The target was the S-adenosylmethionine decarboxylase proenzyme from Cellulomonadaceae, the precursor of an enzyme of polyamine synthesis. The binder was an antibody Fv, numbered sequentially along each chain.

Target sequence: MPTDQVNRNLVYVFDVSGGDPALLDDETTVRTCIAQVVDRAGLTPLGETSHRFAPQGFSMATLLAESHLAVHTWPEEGTAYLTLTTCRAPSSGSFEEDTRSLLRETFSAAGVTVRTLL

Starting design: VH: QVQLVQSGAEVKKPGSSVKVSCKASGGTSSNHRFSWVRQAPGQGLEWMGWISMKIGKTNYAQKFQGRVIITADESSNTAYMELNSLKSEDTAVYYCAKLVPEPYYDSGVRNLRQTFIWGQGTMVTVSS VL: DIVLTQTPLSLPVSLGDQASISCRSSQSLVSRLGNNYLHWYLQKPGQSPKLLIYKASNRLSGVPDRFSGSGSGTDFTLKISRVEAEDLGVYFCSQYFGTTPWTFGAGTKLELK

Predicted starting complex, target first:
């Protein structure tokens, strides 16, 4: 029996600007942030891959049972973005705002915007 | 409007140390990075190091490694630069600078750039 | 560290002259995003440096359009189309590149001849 979630694909894009370059280049900071976003979304991580760029910058993609999440940082610009694709809606109507706040605090950012596609 | 206010001028003897403070006030800046730059009279600008206040991470220019200590107090939004084993060639104006976001518009779209706000400078004179 | 070489170190002018200042970098300043991380400052006597041009060619708000920056990679130029008295001082090129060391050119003194 198909579920009512099979044909829905939610895409969130969070854009971080005015962030601290040292925090954006800190792998532990980024990994901790990703884990918190995945947990708040109620999604199941299956694996990940990552890359550190020279001289700076970090990228990570996390495979989820429901789809995937990726983060990329540009310390030299003070920017990052996080994309989350999922077939399962977050349980909380405050997920977008809570995630914006988490990203702002994590990177000491001047701003975080969110866009949603479906 | 973020403003940086540094401690007053100092006169020091060779072999001693100096500690200069830089307090940020005004505005709402979430970037906590402070940098220290000096300028000897009639000379160019020389970067000494920076600190990321939130995580306490520092990066020092090789020339000053072992003599400079950069610290910060997040609760007072103040950075400090201490330079040890002073010599006459350390006579300079010492500036702090803070990395801040600055909004701008390009074709009606709001963007941010990162720029530096500078303190007024602190003259440190080292005379034998 | 990235070394920035400015020429000339002294530039005597008459008011109304065109001025041109060169900055050469020991390494490319182009990021993987294609931005050039070279900036131009003006410092007047007794003052801290003030940013004029960021990322090679972008004038800061309030900077007159007689100032223009150009260049890419390792070679950069600042031009002043008609020098005014308020433009006199020392011009520095500078690079900052995220978490890497911040470096400066030696400066170019723009002065009346």
């Amino acid at each position: 029996m198909p579920t009512d979630q099979v044909n829905r694909n939610l895409v969130y894009v969070f854009d971080v600007s005015g962030g601290d370059p040292a925090l954006l280049d800190d792998e532990t900071t980024v990994r901790t942030c990703i884990a918190q976003v995945v947990d708040r979304a109620g999604l199941t991580p299956l694996g990940e891959t990552s890359h550190r760029f020279a001289p700076q910058g970090f990228s990570m993609a996390t495979l989820l049972a429901e789809s995937h999440l990726a983060v990329h940082t540009w310390p030299e610009e003070g920017t990052a973005y996080l994309t989350l694709t999922t077939c399962r809606a977050p349980s909380s109507g405050s997920f977008e705002e809570d995630t914006r706040s988490l990203l702002r605090e994590t990177f000491s950012a001047a701003g975080v915007t969110v866009r949603t596609l479906l | 409007q973020v403003q940086l206010v540094q401690s007053g001028a100092e006169v020091k003897k060779p072999g001693s140390s100096v500690k200069v403070s830089c307090k940020a006030s005004g505005g709402t800046s979430s970037n906590h990075r402070f940098s220290w730059v000096r300028q000897a009279p009639g000379q160019g600008l020389e970067w000494m190091g920076w600190i990321s206040m939130k995580i306490g991470k520092t990066n020092y220019a090789q020339k000053f490694q072992g003599r400079v200590i950069i610290t910060a107090d997040e609760s007072s939004n103040t950075a400090y630069m201490e330079l040890n084993s002073l010599k006459s060639e350390d006579t300079a104006v010492y500036y702090c600078a803070k990395l801040v976001p600055e909004p701008y518009y390009d074709s009606g779209v709001r963007n941010l750039r990162q720029t530096f706000i500078w303190g007024q400078g602190t003259m440190v004179t080292v005379s034998s | 560290d990235i070394v920035l070489t400015q020429t000339p170190l002294s530039l005597p002018v008459s008011l109304g002259d065109q001025a041109s200042i060169s900055c050469r970098s020991s390494q490319s300043l182009v990021s993987r995003l294609g931005n050039n991380y070279l900036h131009w400052y003006l410092q007047k006597p007794g003052q801290s440096p003030k940013l004029l041009i960021y990322k090679a060619s972008n004038r800061l708000s309030g900077v007159p359009d007689r100032f223009s920056g150009s260049g890419s990679g390792t070679d950069f130029t600042l031009k002043i189309s008609r020098v005014e008295a308020e433009d006199l001082g020392v011009y520095f090129c500078s690079q900052y590149f995220g978490t890497t060391p911040w470096t400066f050119g030696a400066g170019t003194k723009l002065e009346l001849k």

The site centred on two acidic stretches of the target, Ser17 to Asp26 and Thr73 to Gly78, flanked by the loop from Phe53 to Gly57 and by Glu105, Ser108 and Ala110. The heavy chain lay mainly over the first stretch and the light chain mainly over the second. All structures and changes in binding were predicted computationally, and none was confirmed by measurement.

## Mutant 1: CDR-L3

The predicted effect of light-chain Phe97Tyr on binding, judged against the starting design, was neutral. Both rings rested on target Pro55 and Glu76, and the backbone hydrogen bond to Gln56 persisted. The added hydroxyl found no partner on the target, and Phe97 was retained.

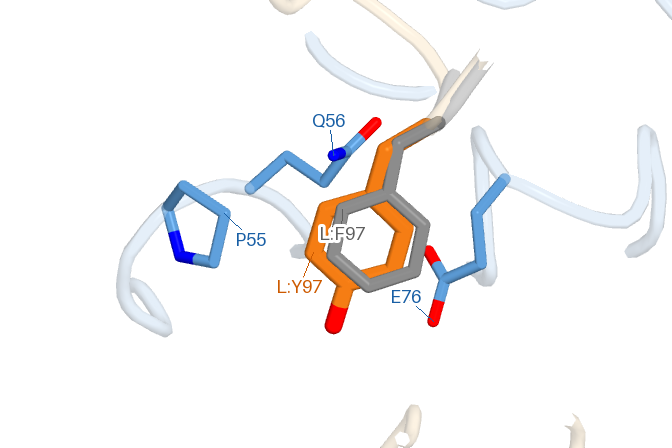
Light-chain Phe97Tyr beside target Pro55, Gln56 and Glu76, with the old side chain gray, the new one orange and target residues blue. Throughout, dashed lines are the polar contacts of just the one model drawn; some don't hold up in repeat predictions, and the text doesn't count them.

## Mutant 2: CDR-H2 and CDR-H3

Heavy-chain Ile55Trp + Gln114Tyr was predicted to be detrimental to binding. Trp55 extended beyond target Leu23 to Ala22 and Asp26, while Tyr114 kept the hydrogen bond to the Gly19 backbone and reached Glu77 and Gly78. However, heavy-chain Pro101 left Ala110, and light-chain Tyr37 stopped packing against Glu77. The two larger rings may have displaced existing contacts, and the pair was discarded.

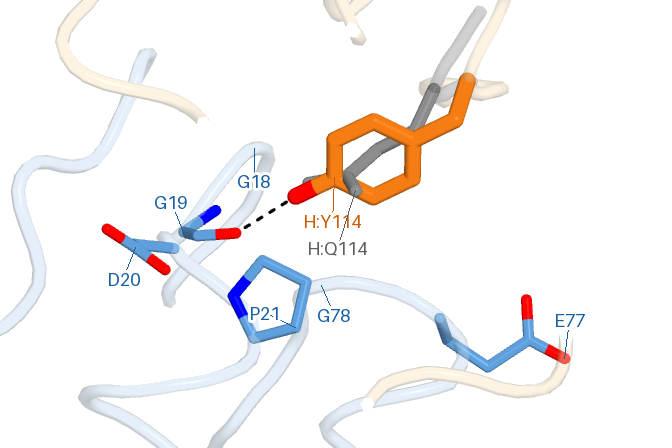
Heavy-chain Gln114Tyr with target Gly18 to Pro21, Glu77 and Gly78.

## Mutant 3: CDR-L1

With light-chain Arg32Tyr + Tyr37Lys, the modelled binder bound less avidly. Tyr32 kept contact with target Trp74 but lost Phe53 and the hydrogen bond to the Thr73 backbone. Lys37 gave up its predecessor's packing and formed a salt bridge with Glu77, while light-chain Lys55 lost its own. The new charge thus appeared merely to replace an existing one, and neither substitution was kept.

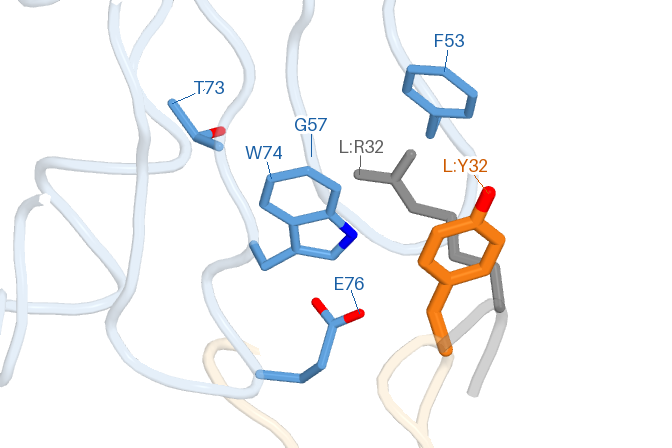
Light-chain Arg32Tyr with target Phe53, Thr73, Trp74 and Glu76.

## Mutant 4: CDR-L1

As for light-chain Ser31Asn, the binder was computed to bind about as well as before. Asn31 preserved the contact with target Glu76 and added a hydrogen bond to it, perhaps gaining little over the water that a surface carboxylate otherwise binds. Ser31 stayed.

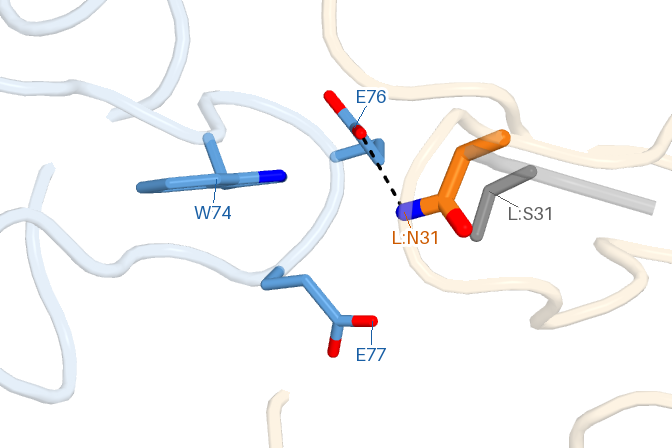
Light-chain Ser31Asn with target Trp74, Glu76 and Glu77.

## Mutant 5: CDR-L1 and CDR-L3

Under light-chain Leu33Glu + Thr99Phe, the predicted interface became far weaker. Leu33 had lain against target Trp74 and Glu77, and Thr99 against Pro21 and Asp25, but the mutant could not be placed reliably on the target. Charge repulsion at position 33 and crowding at position 99 were both plausible causes. The pair was rejected.

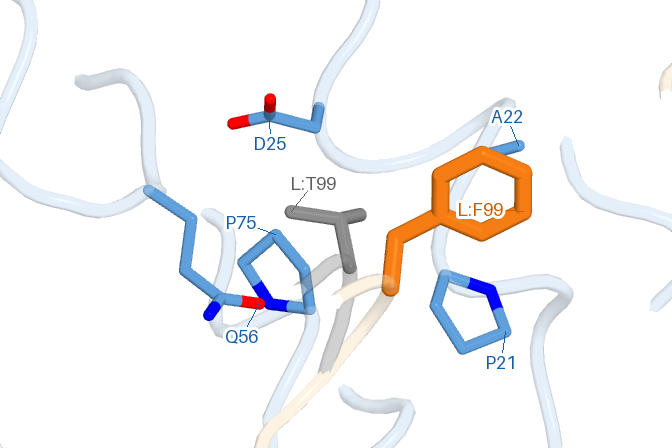
Light-chain Thr99Phe with target Pro21, Asp25 and Gln56.

## Mutant 6: CDR-H1

Heavy-chain Asn31Ile resulted in no appreciable change in predicted binding. Asn31 had only grazed target Gly19 to Pro21 and Ser108, and Ile31 made no lasting contact. Little was lost or gained, and the starting design stood.

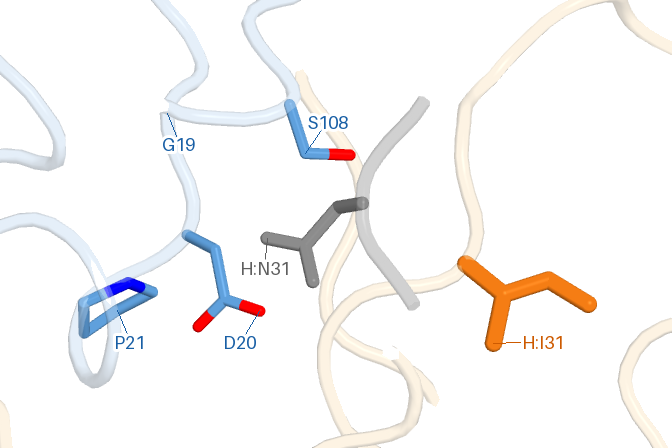
Heavy-chain Asn31Ile near target Gly19, Asp20, Pro21 and Ser108.

## Mutant 7: CDR-L1 and CDR-L2

The computed effect of light-chain Leu33Glu + Lys55Arg was neutral. Glu33 packed against target Trp74 and Glu77 as leucine had, and added a hydrogen bond to Trp74. Arg55 lost the salt bridge to Glu77, although light-chain Ser31 gained a hydrogen bond there. The pair was not adopted, but tolerance of Glu33 here suggested that Phe99 had been the main difficulty in mutant 5.

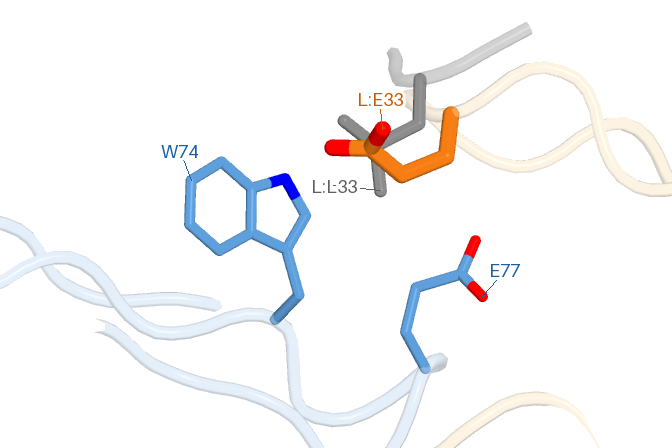
Light-chain Leu33Glu with target Trp74 and Glu77.

## Mutant 8: CDR-H3

Heavy-chain Pro101Val + Gln114Phe was predicted to be beneficial for binding. Val101 retained target Ala110 and added Gly18. Phe114 exchanged the hydrogen bond to the Gly19 backbone for packing on Pro21, Glu77 and Gly78, spanning both stretches of the site. Glycine and proline offer surfaces on which a ring can lie closely, which may have helped, although the two contributions were not separated. This mutant became the best design so far.

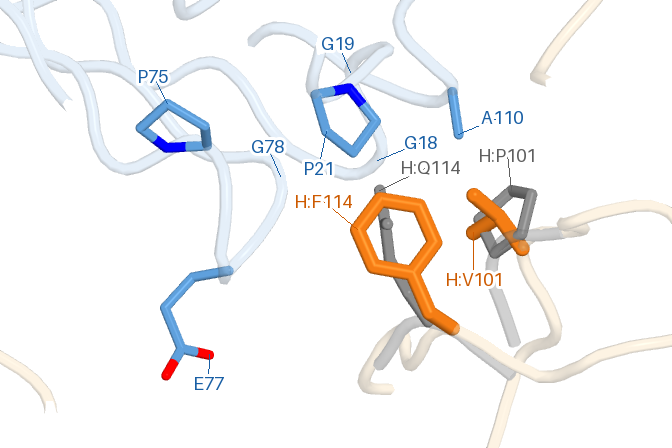
Heavy-chain Pro101Val + Gln114Phe with target Gly18, Pro21, Glu77, Gly78 and Ala110.

## Mutant 9: CDR-H3

With heavy-chain Phe114Asn, the binder was expected to bind less avidly than the best design so far. The short amide lost the contacts with target Pro21, Glu77 and Gly78 and formed no stable replacement. This single substitution supported a role for the ring in filling that space, and Phe114 was retained.

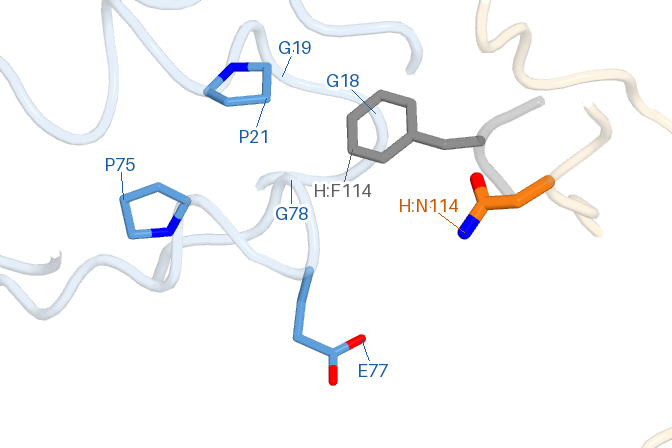
Heavy-chain Phe114Asn with target Pro21, Glu77 and Gly78.

## Mutant 10: CDR-H1

As for heavy-chain Arg33Ile, the modelled binder ended up binding better. Arg33 had only skirted target Asp20 to Ala22, whereas Ile33 packed against Pro21 and Ala22. A compact hydrophobic side chain apparently suited this nonpolar patch better than a long, charged one, even though heavy-chain Ser52 lost its hydrogen bond to Asp20. Ile33 joined Val101 and Phe114 in the best design so far.

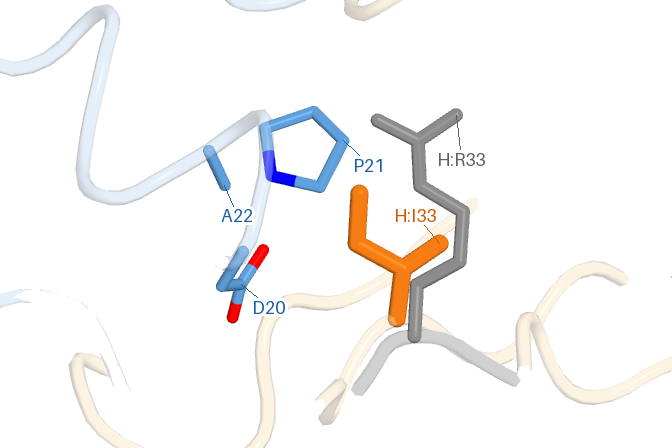
Heavy-chain Arg33Ile with target Asp20, Pro21 and Ala22.

## Mutant 11: CDR-H2 and CDR-L3

Under heavy-chain Lys54Leu + light-chain Thr99Ala, the computed interface became much weaker. Leu54 lost the hydrogen bond to the backbone of target Glu105 and scarcely reached Leu23. Ala99 kept the backbone bond to Gln56 but lost the packing on Pro21 and, lacking a hydroxyl, a hydrogen bond to Asp25. Either set of losses could have been responsible, and both substitutions were dropped.

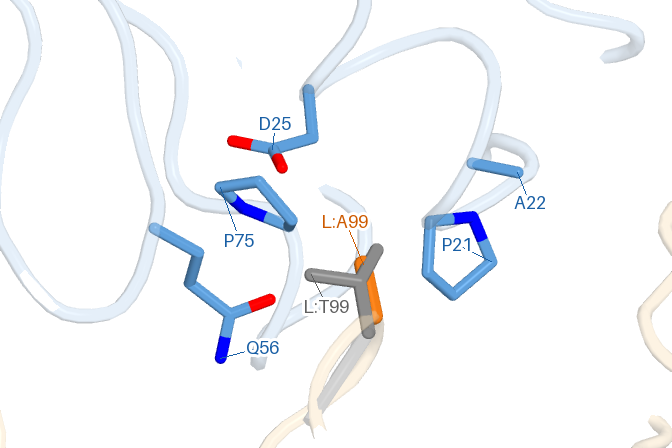
Light-chain Thr99Ala with target Pro21, Asp25 and Gln56.

## Mutant 12: CDR-H1 and CDR-L1

Heavy-chain Ser30Thr + light-chain Arg32Phe left predicted binding essentially unchanged. Ser30 was by then marginal near target Ser108, and Thr30 made no persistent contact. Phe32 kept Trp74 but lost Phe53 and the bond to Thr73, losses possibly offset by new contacts from light-chain Ser31 and Tyr37 to Glu77. The pair was not carried forward, but it suggested that Arg32 was replaceable and pointed towards Lys37 as the liability in mutant 3.

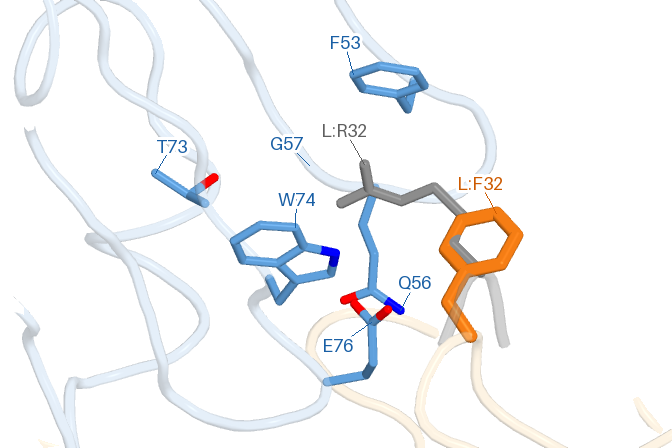
Light-chain Arg32Phe with target Phe53, Thr73, Trp74 and Glu76.

## Mutant 13: CDR-H2

The predicted effect of heavy-chain Ser52Asn was a reduction in binding. Where serine had made only glancing contact, Asn52 formed a hydrogen bond to target Asp20 and packed against Ala22, and heavy-chain Ser30 and His32 also gained hydrogen bonds. These contacts did not explain the decline. Ser52 was retained.

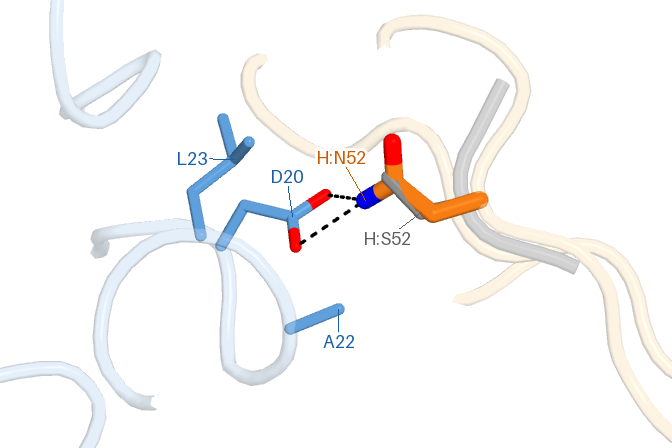
Heavy-chain Ser52Asn with target Asp20, Ala22 and Leu23.

## Mutant 14: CDR-H2 and CDR-L3

Heavy-chain Lys54Asn + light-chain Thr99Ser was predicted to be strongly detrimental. Asn54 stayed on target Leu23 but traded the bond to Glu105 for one to Asp20. Ser99 formed hydrogen bonds to Asp25 and Gln56 but, without threonine's methyl group, lost Pro21. As in mutant 11, the Glu105 and Pro21 contacts and the lysine's charge disappeared together, and here extra hydrogen bonds evidently failed to compensate. The pair was rejected.

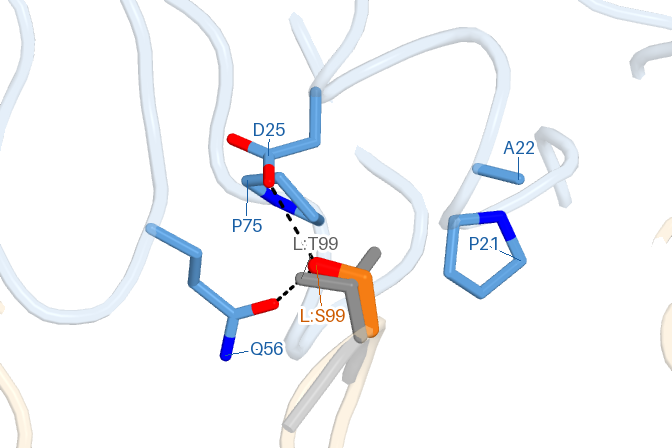
Light-chain Thr99Ser with target Pro21, Asp25 and Gln56.

## Mutant 15: CDR-H1 and CDR-H3

With heavy-chain Asn31Leu + Val109Gly, the modelled binder bound more avidly. Leu31 packed against target Asp20, which asparagine had only brushed and Ile31 had not engaged. Heavy-chain Ser30 and His32 gained hydrogen bonds to Ser108 and Asp20, respectively, while Phe114 shifted from Pro21 and Glu77 towards Gly18. Neither Val109 nor Gly109 held a contact with the target, but glycine may have altered the conformation of CDR-H3, so the gain could not be assigned to Leu31 alone. Both were kept.

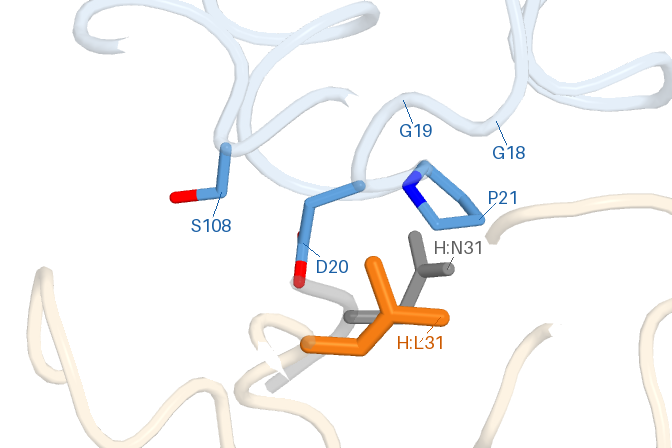
Heavy-chain Asn31Leu with target Gly18 to Pro21 and Ser108.

## The final design

Mutant 15 was the best design overall, with a confidently modelled interface and far better predicted binding than the starting design. It carried heavy-chain Asn31Leu + Arg33Ile + Pro101Val + Val109Gly + Gln114Phe and an unchanged light chain.

Final design: VH: QVQLVQSGAEVKKPGSSVKVSCKASGGTSSLHIFSWVRQAPGQGLEWMGWISMKIGKTNYAQKFQGRVIITADESSNTAYMELNSLKSEDTAVYYCAKLVVEPYYDSGGRNLRFTFIWGQGTMVTVSS VL: DIVLTQTPLSLPVSLGDQASISCRSSQSLVSRLGNNYLHWYLQKPGQSPKLLIYKASNRLSGVPDRFSGSGSGTDFTLKISRVEAEDLGVYFCSQYFGTTPWTFGAGTKLELK

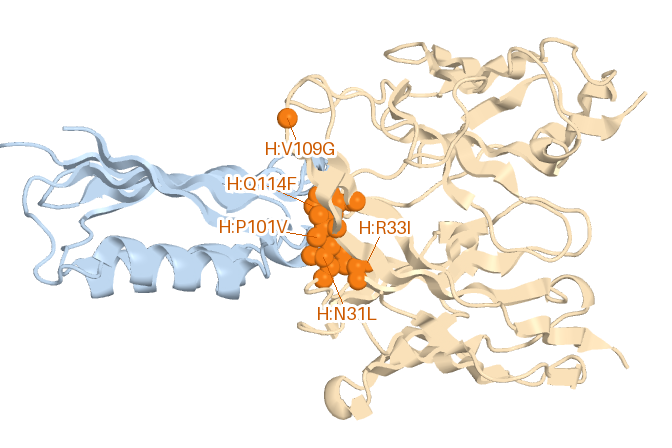
The final complex, with the target pale blue, the binder pale orange and the side chains that differ from the start as orange spheres.

Despite the acidity of the site, the predictions favored nonpolar heavy-chain packing around target Gly18 to Ala22 and Gly78. The clearest preferences were for a compact aliphatic residue at position 33 and a phenyl ring at 114, while Leu31, Val101 and Gly109 were supported only in pairs. On the light chain, they favored retaining the polar network around target Glu76 and Glu77, including Tyr37, and the small, branched Thr99 between Pro21, Asp25 and Gln56. Light-chain positions 31, 32, 33 and 97 appeared more permissive.

The predictions argued against asparagine at heavy-chain 52 or 114, a bulky ring at light-chain 99, and replacing heavy-chain Lys54 and light-chain Thr99 together. They also gave little reason to add hydrogen bonds or salt bridges at the expense of close packing.